Target, an acylphosphatase from Bacteroidota: MTALQITISGRVQGVGFRYYIFRAAQELRIKGIIKNLPDGKVYIEAEGDPQNIEIFLEKCREGPPLAYVTHIHITECLPSGYNDFRVAYGY

Starting binder, a nanobody (VHH): EVQLVESGGGLVQPGGSLRLSCAASGFNVRLWAIAWFRQAPGKEREGVSGIRLLDDTIYYADSVKGRFTISSDNAKNTVYLQMNSLRPEDTAVYYCARLVTNDLSTLTPEQVRYWGKGTLVTVSS

A model of the two together, with the target as the first chain:
């Protein structure tokens, strides 16, 4: 079990990013949450199998067609025990 | 299982060069922040250089800028430290490390999630 806090910078809000990541999380059995931050970044907490977490990070780097990722900050953390992957609205 | 295995240390004359290798297993070096630390006798471990390939960021400590180059070979899952113009004060055990975060603005031992075993570099005339 690997758990990450991920912050993504770039053109990542208003481009379908959260839906794109939600779909990737479902396919990879990643649990957690994704939300937009007030400063224009996207924040994710993700936990899952170590190999699937690495594939999930690749998805975060790629983003959907209209997105442009300039920076990804990651921090390993203890799992929070999420049962699903959610899209949070607001901040 | 995450493992980091350093190699390439040895005895070298001042002004010489060495290339250190860090072979990683259990994770992709491309996705994480990997750094080199060193520890001279009687001193604390200090950060030397770090690389974050996910967004192409590289860090060098001031004491090694222009002399050391960090790089990676993602196909071999290996990070390298090319050390040129070596000086006696570069004598230390060099450690490969995977960081808990990918912040490379400074490198401290508290940022390390996994340490390698270390490889000794001795620079002496």
């Amino acid at each position: 079990m690997t758990a990450l806090q991920i912050t993504i910078s770039g053109r990542v809000q208003g481009v379908g990013f959260r839906y794109y990541i939600f779909r990737a999380a479902q396919e990879l059995r990643i649990k957690g949450i994704i939300k937009n931050l007030p400063d224009g970044k996207v924040y994710i907490e993700a936990e899952g199998d170590p190999q699937n977490i690495e594939i999930f990070l690749e998805k975060c780097r790629e983003g959907p067609p209209l997105a442009y990722v300039t920076h990804i900050h990651i921090t390993e953390c203890l799992p929070s025990g999420y049962n699903d992957f959610r899209v949070a609205y607001g901040y | 299982e995450v493992q980091l295995v350093e190699s390439g240390g040895g005895l070298v004359q001042p002004g010489g060069s060495l290339r250190l290798s860090c072979a990683a297993s259990g994770f992709n070096v491309r996705l994480w922040a990997i750094a080199w630390f060193r520890q001279a006798p009687g001193k604390e471990r200090e950060g030397v250089s770090g690389i974050r390939l996910l967004d192409d960021t590289i860090y060098y400590a001031d004491s090694v800028k222009g002399r050391f180059t960090i790089s990676s070979d993602n196909a071999k899952n290996t990070v390298y430290l090319q050390m040129n113009s070596l000086r006696p004060e570069d004598t230390a055990v060099y450690y490969c490390a995977r960081l808990v975060t990918n912040d490379l603005s400074t490198l401290t031992p508290e940022q390390v999630r996994y340490w390698g075993k270390g490889t000794l570099v001795t620079v002496s005339s």

The site combined a helical face of the target (E54, L57, E58, R61) with strand residues L4 and H71 through E76. The binder's CDR1 lay along the helix, its CDR2 reached target R61, H71 and I72, and its CDR3 followed the strand to E76. Numbering is sequential along each chain and follows no antibody scheme.

All structures were predicted, and every binding outcome was computed from them rather than measured. Each step modified the baseline, the best design up to that point.

## Step 1

F to G at position 27 (CDR1) and D to N at position 103 (CDR3) greatly weakened the predicted association with the target. Binder F27 had only grazed target E54, and binder D103 had only grazed target H73, yet the variant could not be placed reliably. Such faint contacts did not explain the loss. Glycine may have loosened CDR1, but neither substitution was tested alone. Both were discarded.

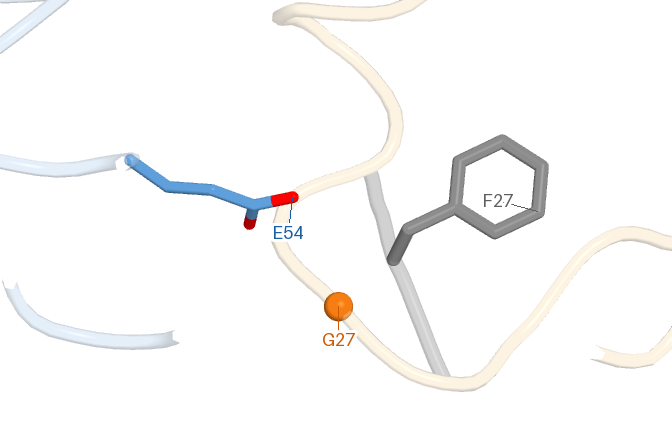
F to G at position 27, laid onto the earlier pose near target E54, with the old side chain gray, the new one orange and target residues blue. In every panel, a dashed line is a polar contact in that particular model; the discussion ignores those that don't recur across predictions.

## Step 2

With L to T at position 31 (CDR1) and R to I at position 113 (CDR3), the binder was predicted to bind less strongly. Binder L31 had rested against target E54 and E58, whereas the smaller threonine met E54 and L57. Binder R113 had formed a salt bridge with target E76, which the uncharged isoleucine merely brushed. Losing either the salt bridge or the leucine's bulk could have been responsible, and the baseline stayed.

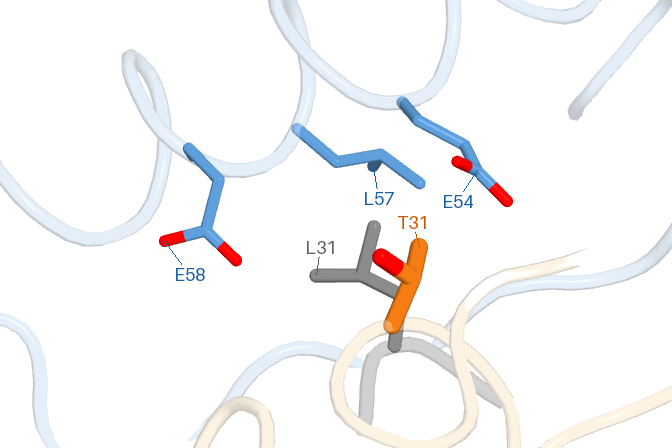
L to T at position 31, with target E54, L57 and E58.

## Step 3

R to F at position 98 and D to G at position 103, both in CDR3, gave a large loss in computed affinity. Binder R98 had formed a salt bridge with target E76, while D103 had contributed little contact. No dependable pose emerged. Phenylalanine could not replace the charge pairing, and glycine may have made the loop more flexible, but the effects were inseparable. Neither was kept.

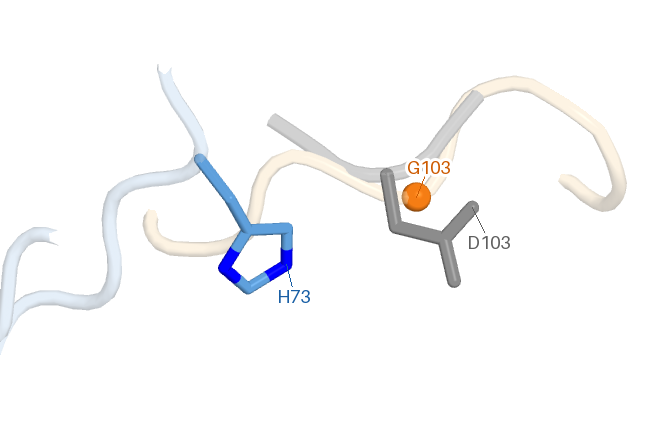
D to G at position 103, laid onto the earlier pose near target H73.

## Step 4

D to Y at position 103 was tried alone, and modelled binding held about steady. The tyrosine lay against target H73, which the aspartate had hardly reached. Contacts also shifted in CDR1, where binder N28 lost a hydrogen bond to target E54. Position 103 apparently did not need a negative charge, but the added ring brought no net benefit and was not adopted.

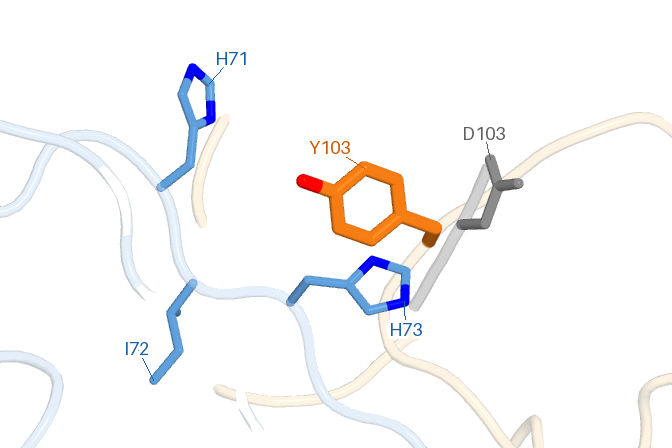
D to Y at position 103, with target H71, I72 and H73.

## Step 5

F to W at position 27 and L to M at position 54 (CDR2) left the predicted association essentially unchanged. Tryptophan, like phenylalanine, only skimmed target E54. Binder L54 had touched target R61 and I72 and made a backbone hydrogen bond to R61; methionine retained just the I72 contact. This suggested that the R61 contacts were dispensable in this variant. The baseline was retained.

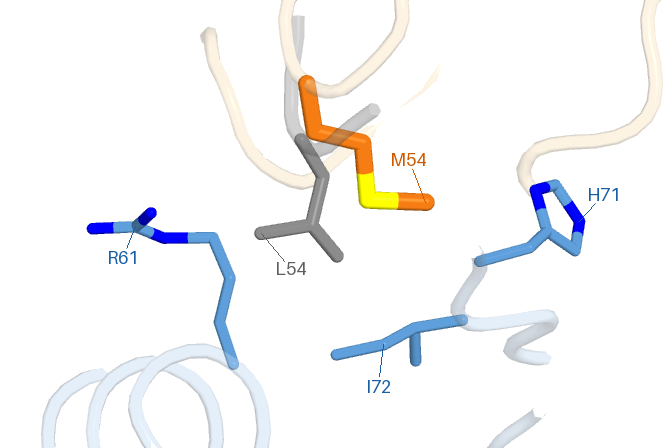
L to M at position 54, with target R61, H71 and I72.

## Step 6

Bearing F to Y at position 27 and N to I at position 102 (CDR3), the binder was expected to bind far less strongly. Binder F27 had been peripheral, but N102 had nestled against target H73 and I74, hydrogen-bonded to the backbone of I72 and I74, and paired its own backbone with I74. The variant had no trustworthy pose. Isoleucine lacks the amide that can satisfy an exposed strand backbone, making it the likelier cause, though this was not isolated. The pair was dropped.

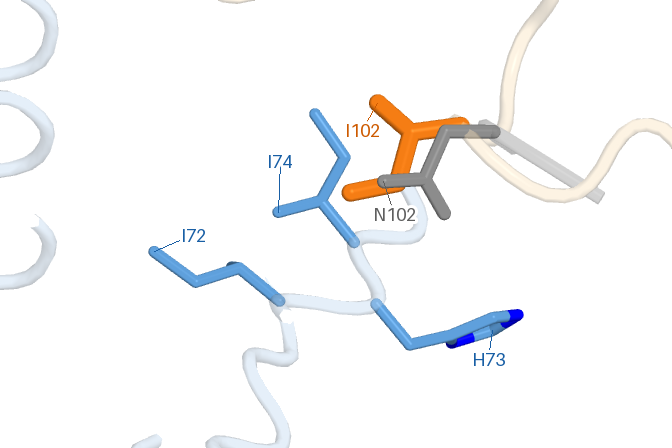
N to I at position 102, laid onto the earlier pose near target I72, H73 and I74.

## Step 7

D to R at position 103 produced a large loss in predicted affinity. The aspartate's marginal contact with target H73 did not account for this, and the variant could not be positioned with confidence. Since tyrosine had been tolerated, the problem was probably the arginine itself, perhaps its positive charge, rather than the missing aspartate. D103 stayed.

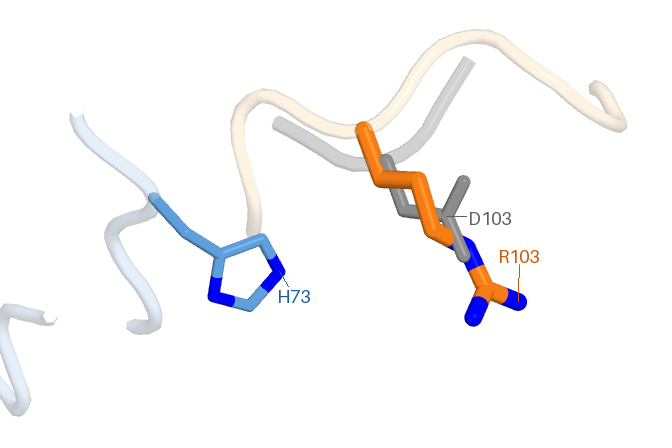
D to R at position 103, with target H73.

## Step 8

D to N at position 55 (CDR2) was tried, and modelled binding rose sharply. The aspartate had hydrogen-bonded to target H71. Asparagine kept that bond, settled against H71 and added a hydrogen bond to the backbone of target I72. An amide can donate a hydrogen bond to a backbone carbonyl, which a carboxylate cannot, and this plausibly explained the gain from such a small change. The variant became the baseline.

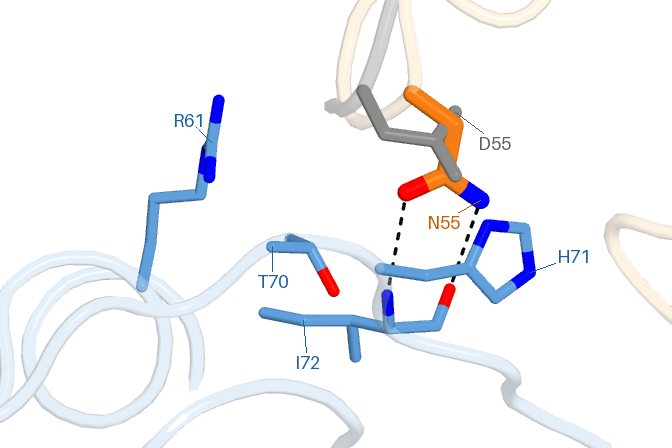
D to N at position 55, with target R61, T70, H71 and I72.

## Step 9

Relative to the new baseline, N to Y at position 102 greatly weakened the predicted association. The asparagine had been bonded to the backbone of target I72 and I74, and with tyrosine no reliable complex was found. This time the position was isolated. A bulky ring probably could neither fit so near the strand nor reproduce the amide's hydrogen bonds. N102 was retained.

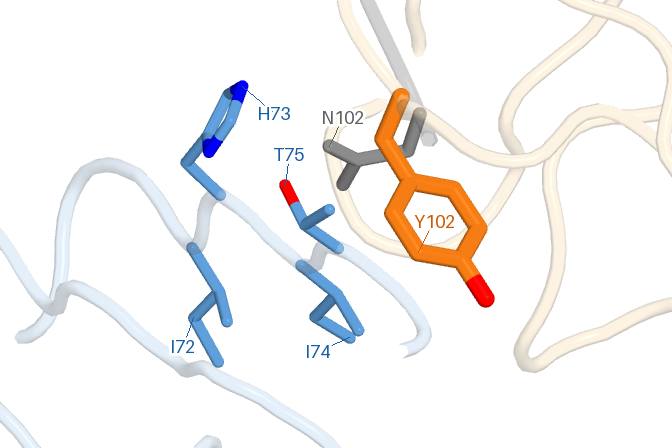
N to Y at position 102, with target I72, H73, I74 and T75.

## Step 10

With T to Y at position 101 (CDR3), the binder was predicted to bind much less strongly. In the baseline, the threonine hydrogen-bonded to target H73, T75 and the backbone of I74. Tyrosine lost these bonds and only leaned on T75. Both residues carry a hydroxyl, but that of tyrosine presumably lay too far from the binder's main chain to serve the same partners. T101 stayed.

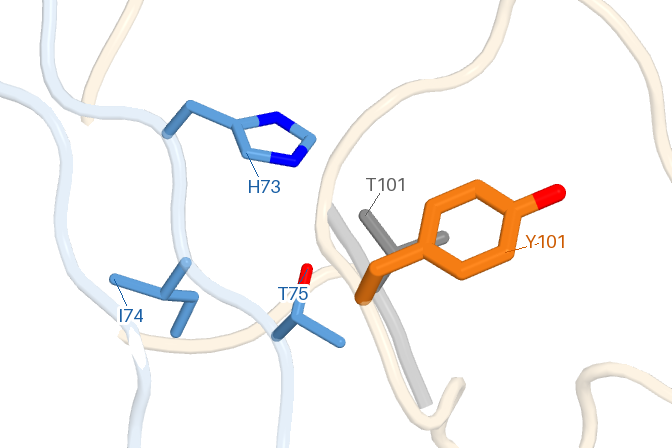
T to Y at position 101, with target H73, I74 and T75.

## Step 11

L to K at position 53 (CDR2) gave no appreciable change in computed affinity. Neither side chain made a persistent contact with the target, consistent with a position outside the interface. Binder N28 lost a hydrogen bond and its packing with target E54, at no evident cost. The substitution was not carried forward.

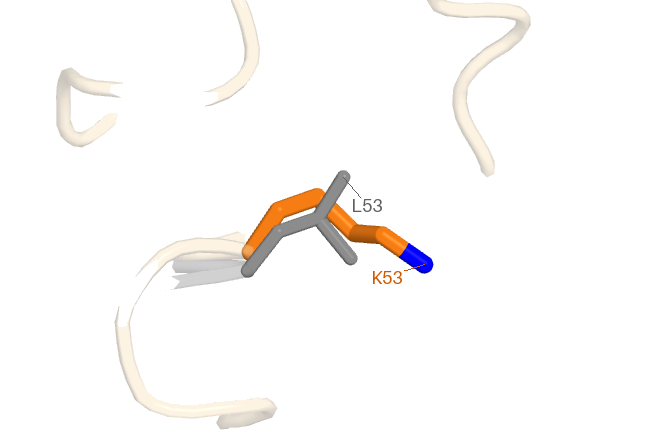
L to K at position 53, with no target residue close enough to be drawn.

## Step 12

F to L at position 27 and V to A at position 100 (CDR3) were tried together, and modelled binding stayed about level. Leucine remained at the fringe of target E54. Alanine preserved the valine's backbone-to-backbone hydrogen bond with target E76, suggesting that position 100 contributed chiefly through its main chain. Binder T101 lost its bond to target H73 without an apparent penalty. The baseline was unchanged.

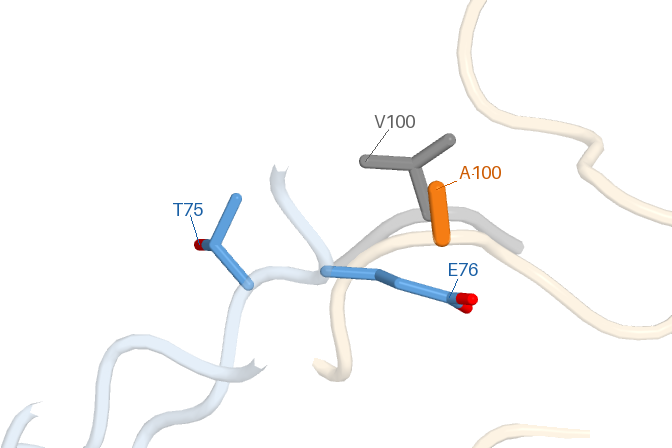
V to A at position 100, with target T75 and E76.

## Step 13

N to K at position 28 (CDR1) and R to L at position 52 (CDR2) greatly strengthened the predicted association. Lysine kept the backbone hydrogen bond and packing with target E54, and exchanged the asparagine's side-chain bond to E54 for a salt bridge with target E58. A long, positive side chain suited this acidic helix face.

Position 52 had no stable target contact before or after, although binder L31 gained packing with target E58 and binder L54 a backbone bond to target R61. The salt bridge was an attractive explanation, but an indirect effect of L52 could not be excluded. Both substitutions entered the baseline.

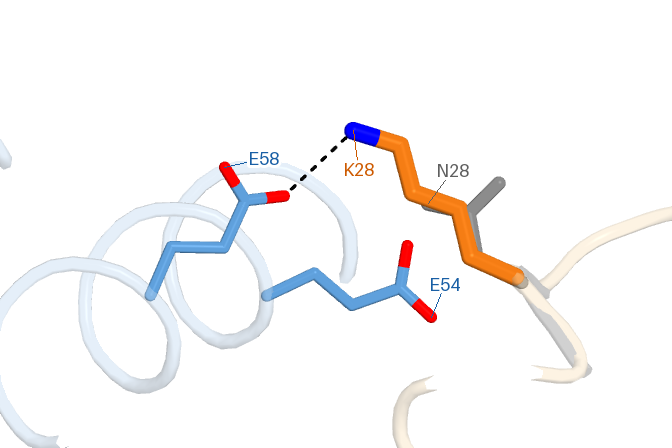
N to K at position 28, with target E54 and E58.

## Step 14

Bearing W to A at position 32 (CDR1), the binder was expected to bind far less strongly. The tryptophan had spanned helix and strands, touching target L4, L57 and E76 and hydrogen-bonding to E54. The alanine variant had no credible pose. A methyl group could replace neither the broad ring nor its hydrogen-bond donor, so W32 appeared to be an anchor and was kept.

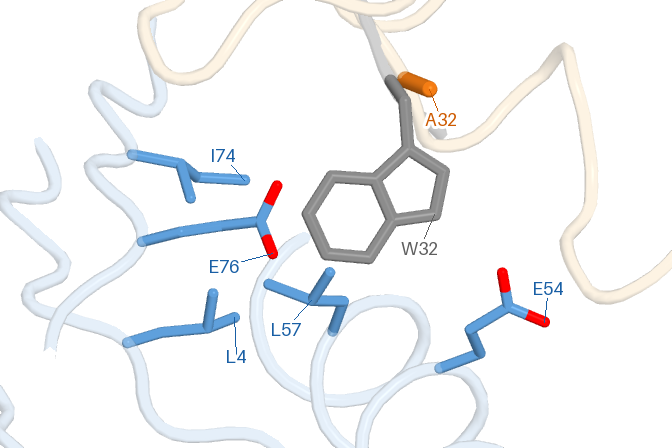
W to A at position 32, laid onto the earlier pose near target L4, E54, L57, I74 and E76.

## Step 15

L to S at position 31 gave a large loss in computed affinity. Leucine had lain against target E54 and E58, while serine made only glancing contact with E54, L57 and I74. The salt bridge from binder K28 to target E58 also disappeared. In line with the threonine variant of step 2, this suggested that a larger nonpolar side chain helped seat CDR1 on the helix. L31 stayed.

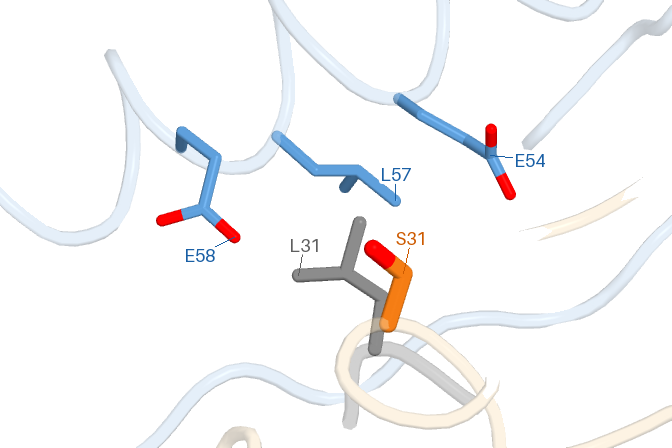
L to S at position 31, with target E54, L57 and E58.

## Step 16

N to Y at position 55 and N to V at position 102 were tried, and modelled binding fell steeply. Binder N55 had bonded to target H71 and the I72 backbone, and binder N102 to the backbone of I72 and I74. With both amides gone, the binder could not be placed reliably. The result matched earlier losses involving position 102, so it said little about tyrosine at 55 alone. Both were discarded.

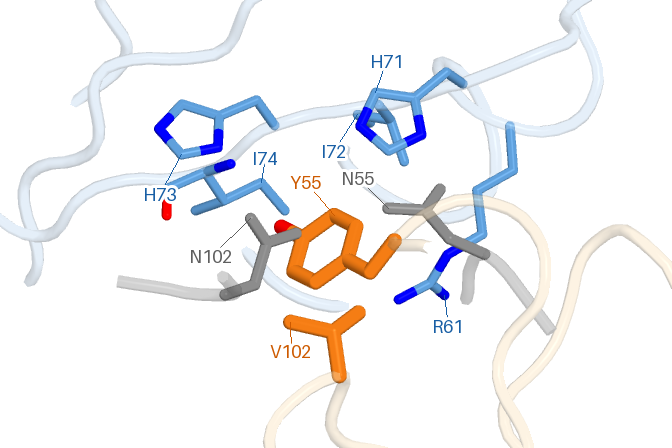
N to Y at position 55 and N to V at position 102, with target R61, H71, I72, H73 and I74.

## Step 17

K to E at position 28 and R to T at position 98 greatly weakened the predicted association. Binder K28 and R98 had formed salt bridges with target E58 and E76, respectively, and the variant had no convincing pose. Glutamate would be expected to repel the acidic helix, and threonine could not pair with the charge of E76, but their shares of the loss were unknown. Neither was kept.

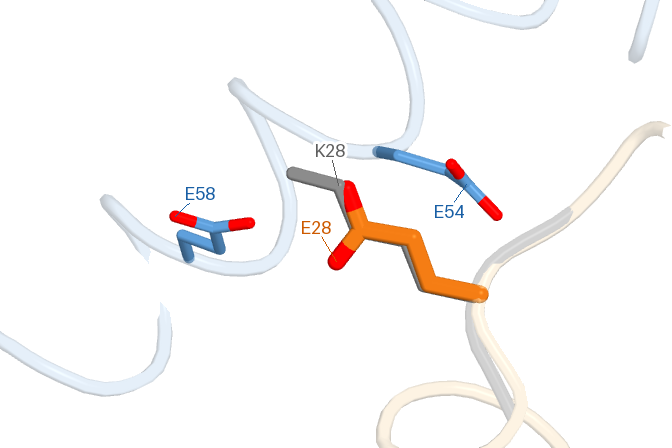
K to E at position 28, laid onto the earlier pose near target E54 and E58.

## Final design

The best design was that of step 13, carrying N to K at position 28, R to L at position 52 and D to N at position 55. It was predicted to bind far more strongly than the starting nanobody, with a confidently modelled interface.

Final sequence: EVQLVESGGGLVQPGGSLRLSCAASGFKVRLWAIAWFRQAPGKEREGVSGILLLNDTIYYADSVKGRFTISSDNAKNTVYLQMNSLRPEDTAVYYCARLVTNDLSTLTPEQVRYWGKGTLVTVSS

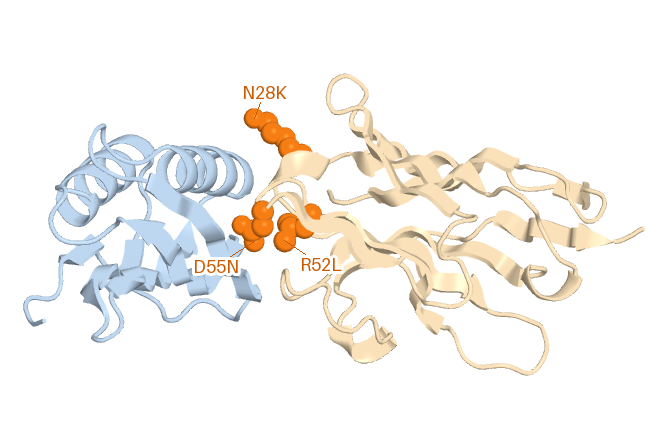
The whole final complex, with the target pale blue, the binder pale orange and the side chains that differ from the start as orange spheres.

## What the predictions favored

Along the target strand from H71 to T75, the predictions favored compact polar side chains able to hydrogen-bond with the backbone: binder N55, T101 and N102. Between helix and strands they favored the large ring of binder W32, with nonpolar L31 beside it on the helix.

Around target E58 and E76, the preferred designs carried positive residues: binder K28 and R30 at the former, and R98 and R113 at the latter. This evidence was less direct, because R30 was never varied and the others changed only in pairs.

Binder positions 53, 54 and 100 accepted the replacements tried, and position 27 accepted tryptophan or leucine in paired substitutions. The predictions argued against shrinking 31 or 32, placing bulky rings at 101 or 102, putting arginine at 103 and, more tentatively, removing the positive charges that faced the target's glutamates.